Biochemist: The target is a putative PIN family toxin from a Chloroflexota toxin-antitoxin system: MRIVLDTNVLVSALVAAKSAPAQILARCHSGELELVASPDSLAELRRVLHYPHIRKRLTYSDEQIEGYVAYLEQTAVLLTPTITVQAVPGDPDDDLFVALALEAQAPYLVSGDKHLLSVGHYAGVTILKPAAFLQLWQTLHPEPE

The starting antibody Fv, numbered sequentially along each chain, is: VH: QVQLQQSDAELVKPGASVKISCKASGYSFDYRSIHWVKQKPEQGLEWIGYIYPGLGYTKYNEKFKGKATLTADKSSSTAYMQLNSLTSEDSAVYFCKMNAVAYWGQGTTLTVSS VL: DIVMTQSQKFMSTSLGNRVSVTCKASQNIQFFLAWFQQKPGQSPKTLIYSASYRFSGVPDRFTGSGSGTDFTLTINNVQSEDLAEYFCQQLFSSPPTFGGGTKLEIK

Here is the predicted structure of the unmutated complex.
Amino acid sequence: MRIVLDTNVLVSALVAAKSAPAQILARCHSGELELVASPDSLAELRRVLHYPHIRKRLTYSDEQIEGYVAYLEQTAVLLTPTITVQAVPGDPDDDLFVALALEAQAPYLVSGDKHLLSVGHYAGVTILKPAAFLQLWQTLHPEPE
Amino acid sequence: QVQLQQSDAELVKPGASVKISCKASGYSFDYRSIHWVKQKPEQGLEWIGYIYPGLGYTKYNEKFKGKATLTADKSSSTAYMQLNSLTSEDSAVYFCKMNAVAYWGQGTTLTVSS
Amino acid sequence: DIVMTQSQKFMSTSLGNRVSVTCKASQNIQFFLAWFQQKPGQSPKTLIYSASYRFSGVPDRFTGSGSGTDFTLTINNVQSEDLAEYFCQQLFSSPPTFGGGTKLEIK
């Protein structure tokens, strides 16, 4: 299964290692769950990780932050969308993530952004919070004890 | 079923170049990275770099810049690593692998002998 | 570069025992660590990804634990087929560096 995580979910995964975002990202290595990204979405993540209010919450060096972006790049399904959409009223920057999900045929877009969440569903893409996706995934893929 | 089939062992002379192949099957070759790893007996494993075949995008360990060149042929689903200016230090087993953590090829032994 | 240290180069055990292989990172790598198994004459196989998740087809007797800088691979009920070298790799910072390996012997 392919998924898209928005920029804030990827930031939260780095800031809070035991959060729902971090747990989702940890599962994106096996081929059962695959993160979809683009050069543009990774460039946005790199920029956001250096915003002062984000940077002060990180205990990592600039090289380690760059390494995190490189880690996502080397583990993701990486493509450039050819589709353009107008899915998110009032926030065209979030259209990138919907376009990416459609191009990759990813059934889920994981976000905490209220604009994306208010769309809820777009052309076969379900938009849900990290905790909701993690619960869904664990229900479909129970962890053995 | 993901499979990575590497080319046969190579015996080459110092100063030569060699091109090792890694043929992929069972997944979308263009959209996932192919990584290359060097293993010397008693010296462990070193990451060389990766390529995304669809984008032609590559990244190298600084130690291997100028030594290794990574390419791919999308039509044959085959990744290549060329090693230049070979010395005895390049004698090793070289692996390709899909993704940073997933499937490994069987390895290709390179022997550089004068 | 992040240095990955496996302090025990060799370990010896008996069938049915529990063994723990350790790996220490020179810097915080969160959970971005993998464990690999390499049997003699074979290519590596992925055991554990993201510090604690078993790769497809890996028996339940292999477990990974730890985060940050200190990581452990535990093999419960050691079997004869577990004779191998075990090594970690950090995937948090470029270049993604490997530990030196731990060879498990079964007496």

Structural biologist: All the structures and binding effects we discuss are predicted rather than measured.

Biochemist: What does the first substitution, VH Ser33Arg in CDR-H1, do?

Structural biologist: The modelled interaction gets much weaker. Serine hydrogen-bonds to the backbone of target Gln74, whereas the arginine variant cannot be placed reliably. Its long side chain may not fit so close to the target.

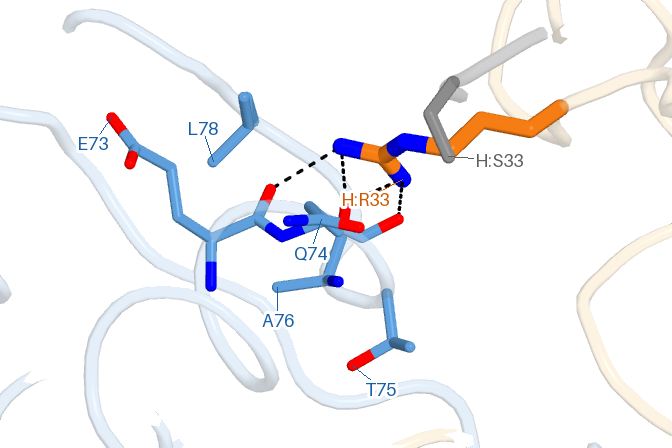
VH Ser33Arg, with the old side chain gray, the new one orange, and target residues including Gln74 and Thr75 blue. Dashes in these pictures mark polar contacts in a single prediction; only those that persist from model to model count as bonds in the text.

Biochemist: And VH Tyr31Gln, in the same loop?

Structural biologist: That strengthens the modelled interaction and becomes the running best. Glutamine keeps tyrosine's backbone hydrogen bond with target Leu78 and its packing against Leu79, while adding contact with Val77 and a hydrogen bond to Arg2. A flexible amide seems to suit this partly polar patch.

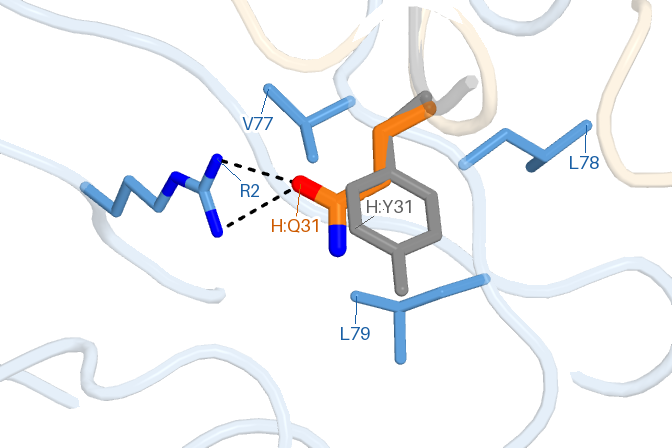
VH Tyr31Gln with target Arg2, Val77, Leu78 and Leu79.

Biochemist: How does VL Ser50Tyr, in CDR-L2, compare with that design?

Structural biologist: The modelled interaction is weaker, so serine stays. It sits against target Ala26 and hydrogen-bonds to its backbone, while tyrosine only grazes His29. VL Phe31 and VL Tyr49 also lose contacts, suggesting that the ring displaces its neighbours.

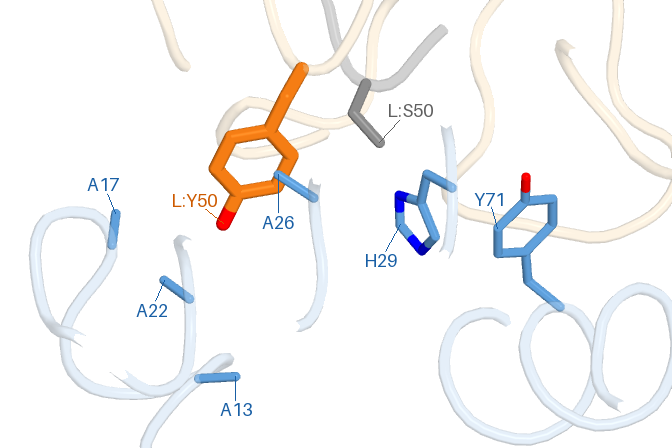
VL Ser50Tyr with target Ala26 and His29.

Biochemist: What about VL Ser93Arg, in CDR-L3?

Structural biologist: It weakens the modelled interaction sharply. Serine just brushes target Glu63 and Gly67. Arginine could in principle pair with that glutamate, but no dependable binding arrangement emerges, and the contacts leave the loss unexplained.

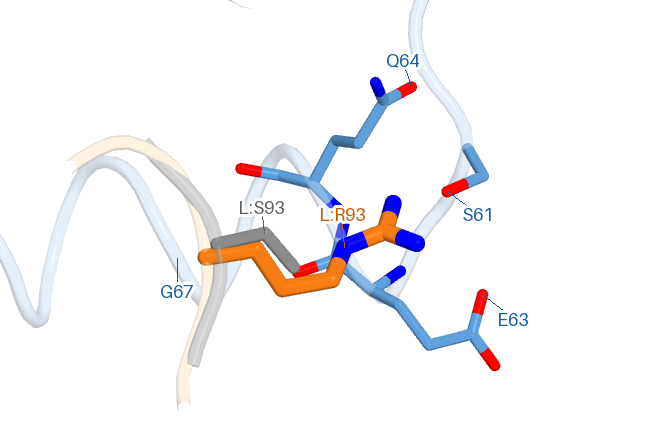
VL Ser93Arg laid onto the earlier design's pose, with target Glu63, Gln64 and Gly67.

Biochemist: What happens with VL Tyr53Ile, in CDR-L2?

Structural biologist: Again the modelled interaction becomes far weaker. Tyrosine lies against target Ala26 and Arg27 and hydrogen-bonds to the arginine. Isoleucine has neither ring nor hydroxyl, a plausible cause, though the variant's placement is uncertain.

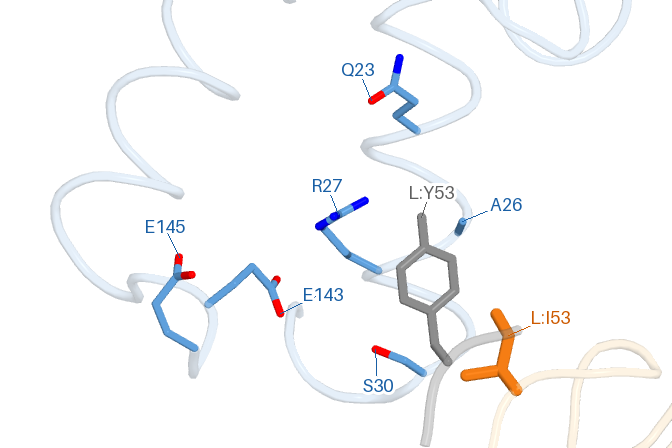
VL Tyr53Ile with target Ala26 and Arg27.

Biochemist: And VL Phe31Val, in CDR-L1?

Structural biologist: This round gives a much weaker modelled interaction. Phenylalanine covers Ala22, Leu25 and Ala26 on a target helix, while valine makes no lasting contact. Although hydrophobic, it is probably too short to reach.

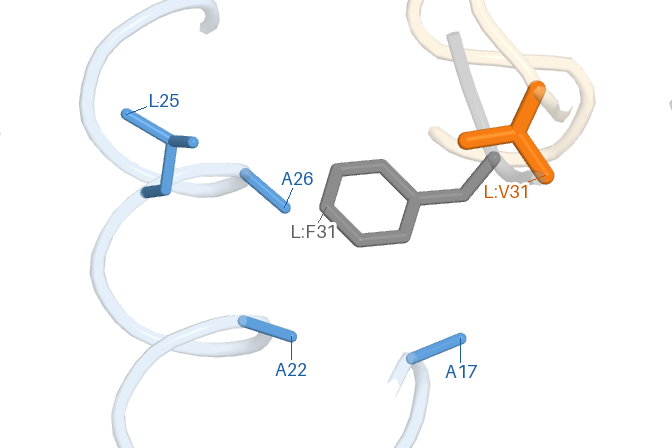
VL Phe31Val with target Ala22, Leu25 and Ala26.

Biochemist: How does VL Asn28Thr fare in that loop?

Structural biologist: The modelled interaction is essentially unchanged, and the running best keeps asparagine. Both residues hydrogen-bond to target Gln64 through their backbone, which may explain the tolerance. Threonine adds contact with target Tyr60, to no evident benefit.

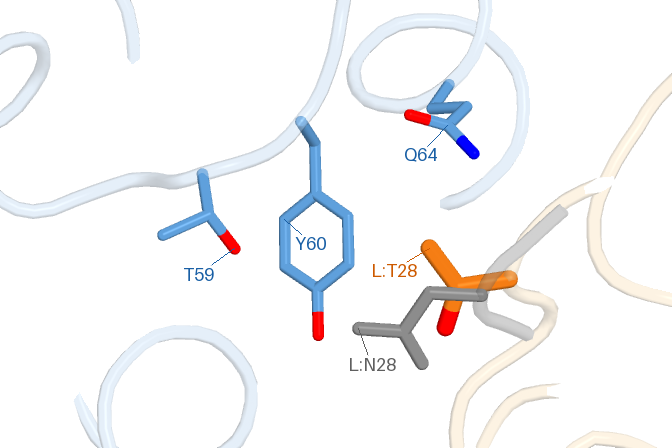
VL Asn28Thr with target Tyr60 and Gln64.

Biochemist: Back in CDR-L2, what does VL Tyr53Asn give?

Structural biologist: A far weaker modelled interaction. No trustworthy arrangement replaces tyrosine's contacts with target Ala26 and Arg27. Taken with isoleucine, this suggests that neither polarity nor hydrophobicity alone can stand in for tyrosine's reach and flat ring.

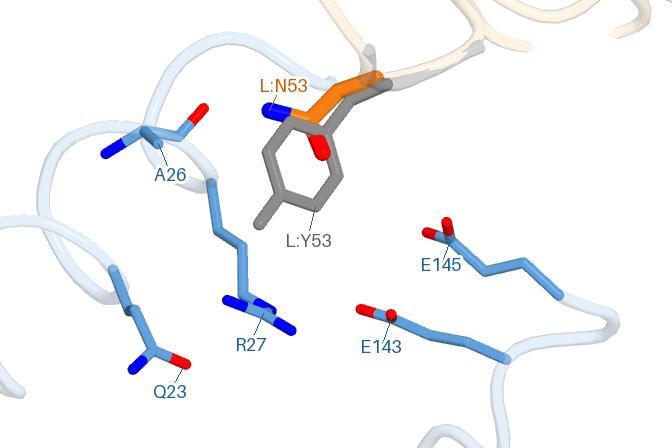
VL Tyr53Asn laid onto the earlier design's pose, with target Ala26 and Arg27.

Biochemist: What comes of VL Phe92Trp, in CDR-L3?

Structural biologist: The modelled interaction weakens greatly. Tryptophan still meets target Leu14, Tyr60, Gln64 and Tyr68, but loses phenylalanine's backbone hydrogen bond with Tyr68. VL Asn28 also loses its bond to target Gln64, and VL Phe32 its contact with target Leu25. The larger ring may wedge the surfaces apart.

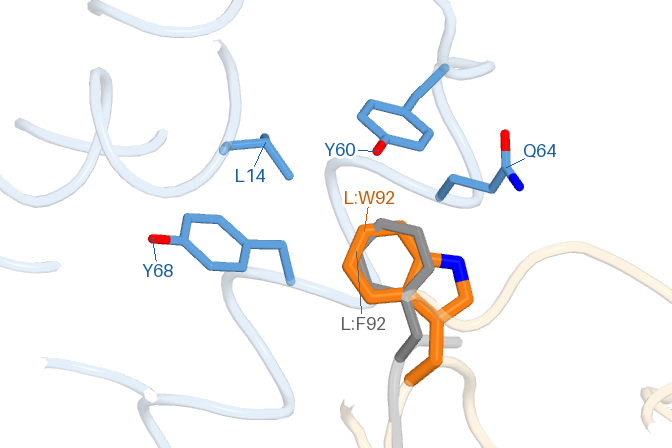
VL Phe92Trp with target Leu14, Tyr60, Gln64 and Tyr68.

Biochemist: And VH Tyr50Glu, in CDR-H2?

Structural biologist: It leaves the modelled interaction much weaker. Tyrosine hydrogen-bonds to target Glu73 and rests against both it and Gln74. The variant has no reliable placement, but repulsion between the two glutamates is a likely cause.

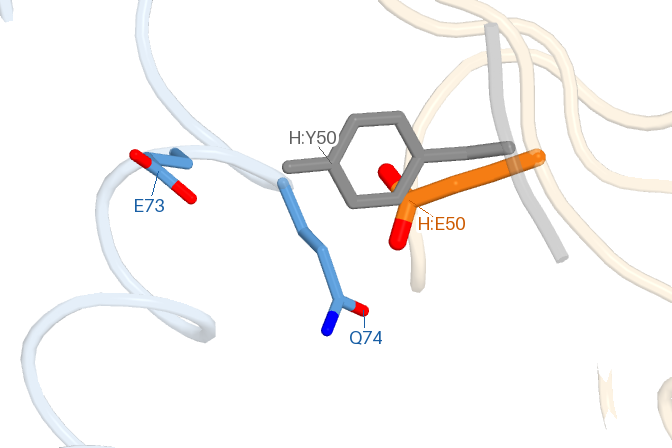
VH Tyr50Glu with target Glu73 and Gln74.

Biochemist: What does VL Phe92Leu do in CDR-L3?

Structural biologist: The modelled interaction gets stronger, and this substitution joins VH Tyr31Gln in the running best. Leucine retains packing with target Tyr60, Gln64 and Tyr68, but gives up Leu14 and the backbone bond with Tyr68. Those losses don't explain a gain, though they suggest the missing bond alone isn't tryptophan's problem. A smaller hydrophobic residue may simply fit more easily.

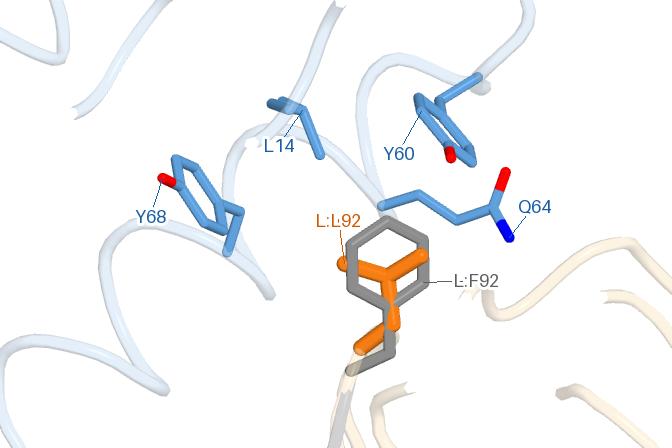
VL Phe92Leu with target Leu14, Tyr60, Gln64 and Tyr68.

Biochemist: How about VL Pro96Leu, further along that loop?

Structural biologist: There the modelled interaction is far weaker. Proline has no persistent contact with the target, yet the leucine variant cannot be positioned with confidence. Proline's rigidity may help hold the loop in shape.

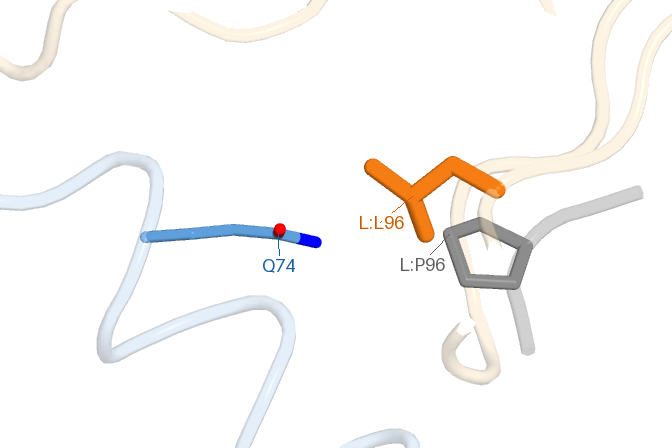
VL Pro96Leu with target Gln74.

Biochemist: And VL Ser50Arg, in CDR-L2?

Structural biologist: That greatly weakens the modelled interaction. Arginine touches target Ala26 and His29 but lacks serine's bond to the Ala26 backbone. Some contacts form elsewhere, while VL Gln30 loses target Ala13 and Ala17, and VL Phe31 loses target Ala22. As with tyrosine, bulk here appears to disturb CDR-L1.

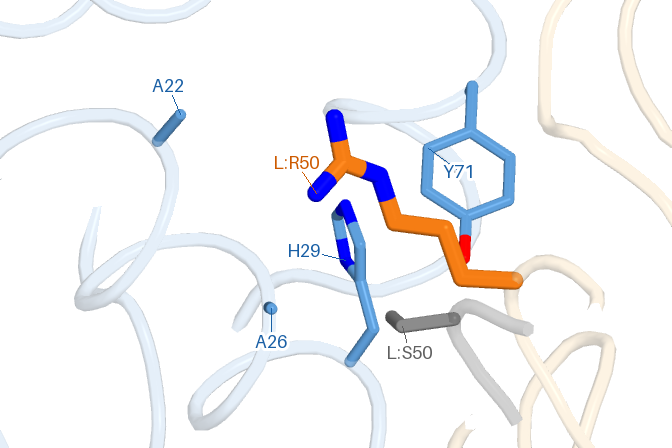
VL Ser50Arg with target Ala22, Ala26 and His29.

Biochemist: What is the effect of VL Gln30Trp, in CDR-L1?

Structural biologist: A much weaker modelled interaction results. Glutamine hydrogen-bonds to target Tyr60 and the Ala13 backbone, and touches Ala17. Tryptophan instead lies against target Leu14, Tyr60 and Gln64, and VL Phe31 loses its whole helical patch. The new packing, here and elsewhere, apparently cannot repay those losses.

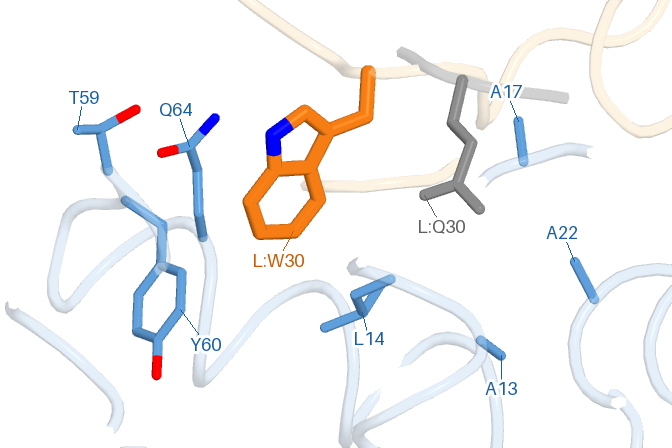
VL Gln30Trp with target Ala13, Leu14, Ala17, Tyr60 and Gln64.

Biochemist: What about VL Ser94Leu, in CDR-L3?

Structural biologist: With leucine the modelled interaction grows stronger, so it enters the running best. Serine has no stable partner, whereas leucine reaches target Ala70, probably burying a little more hydrophobic surface.

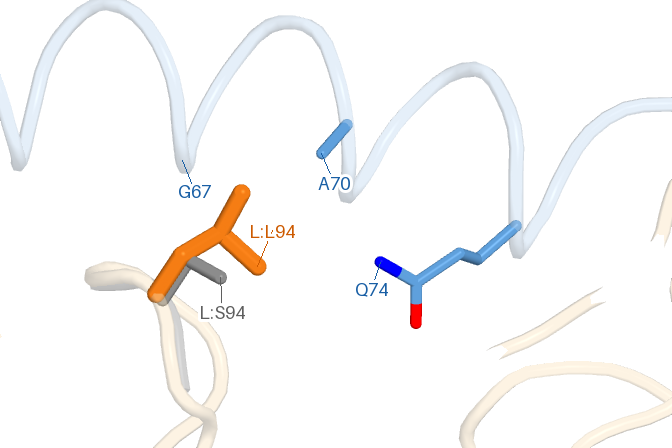
VL Ser94Leu with target Gly67, Ala70 and Gln74.

Biochemist: And VL Leu91Tyr, in the same loop?

Structural biologist: The modelled interaction weakens, so leucine stays. Both side chains rest against target Tyr71, and the contacts don't reveal why they differ.

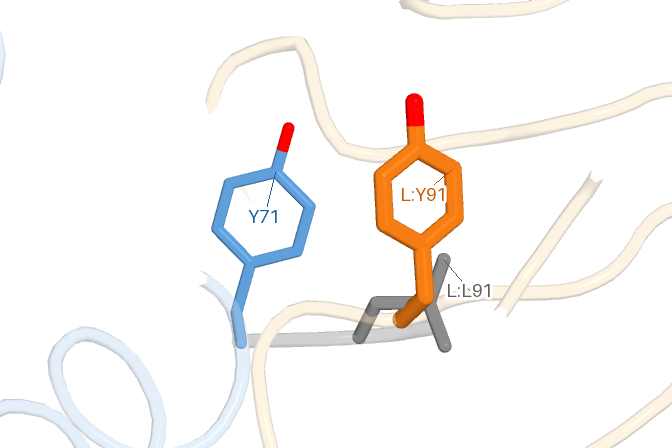
VL Leu91Tyr with target Tyr71.

Biochemist: Which design is best overall?

Structural biologist: The one carrying VH Tyr31Gln, VL Phe92Leu and VL Ser94Leu. Its modelled interaction is much stronger than the starting design's, and its interface is confidently predicted. Its sequence is: VH: QVQLQQSDAELVKPGASVKISCKASGYSFDQRSIHWVKQKPEQGLEWIGYIYPGLGYTKYNEKFKGKATLTADKSSSTAYMQLNSLTSEDSAVYFCKMNAVAYWGQGTTLTVSS VL: DIVMTQSQKFMSTSLGNRVSVTCKASQNIQFFLAWFQQKPGQSPKTLIYSASYRFSGVPDRFTGSGSGTDFTLTINNVQSEDLAEYFCQQLLSLPPTFGGGTKLEIK

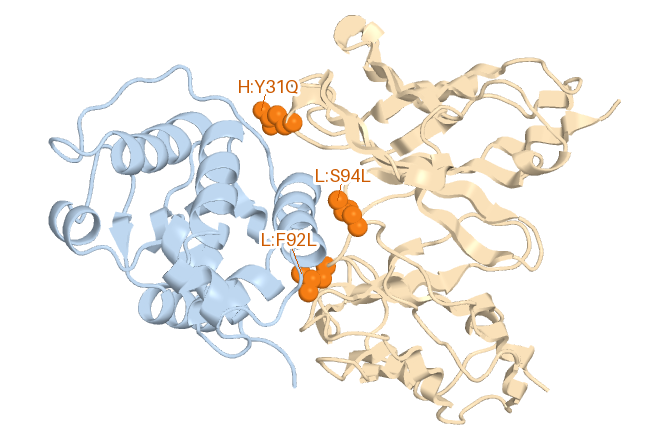
The whole final complex, with the target pale blue, the binder pale orange, and side chains that differ from the start as orange spheres.

Biochemist: So what does this target want from a binder?

Structural biologist: The predictions favor aromatic residues, VL Phe31 and VL Tyr53, along the target helix spanning Ala22 to Arg27, with small VL Ser50 bonding to its backbone. Around target Tyr60, Tyr68, Ala70 and Tyr71, they favor medium-sized hydrophobic side chains: leucines at VL 91, 92 and 94.

Neutral hydrogen-bonding residues suit the polar sites: VH Gln31 for target Arg2, VH Tyr50 for target Glu73, and VL Gln30 for target Tyr60 and the Ala13 backbone. VL 28 accepts asparagine or threonine, while VL Pro96 seems worth keeping despite its lack of steady contact.

The predictions disfavor arginine at VH 33 or VL 93, bulk at VL 50, larger rings at VL 30, 91 or 92, smaller replacements for the aromatics at VL 31 and 53, and a negative charge facing target Glu73.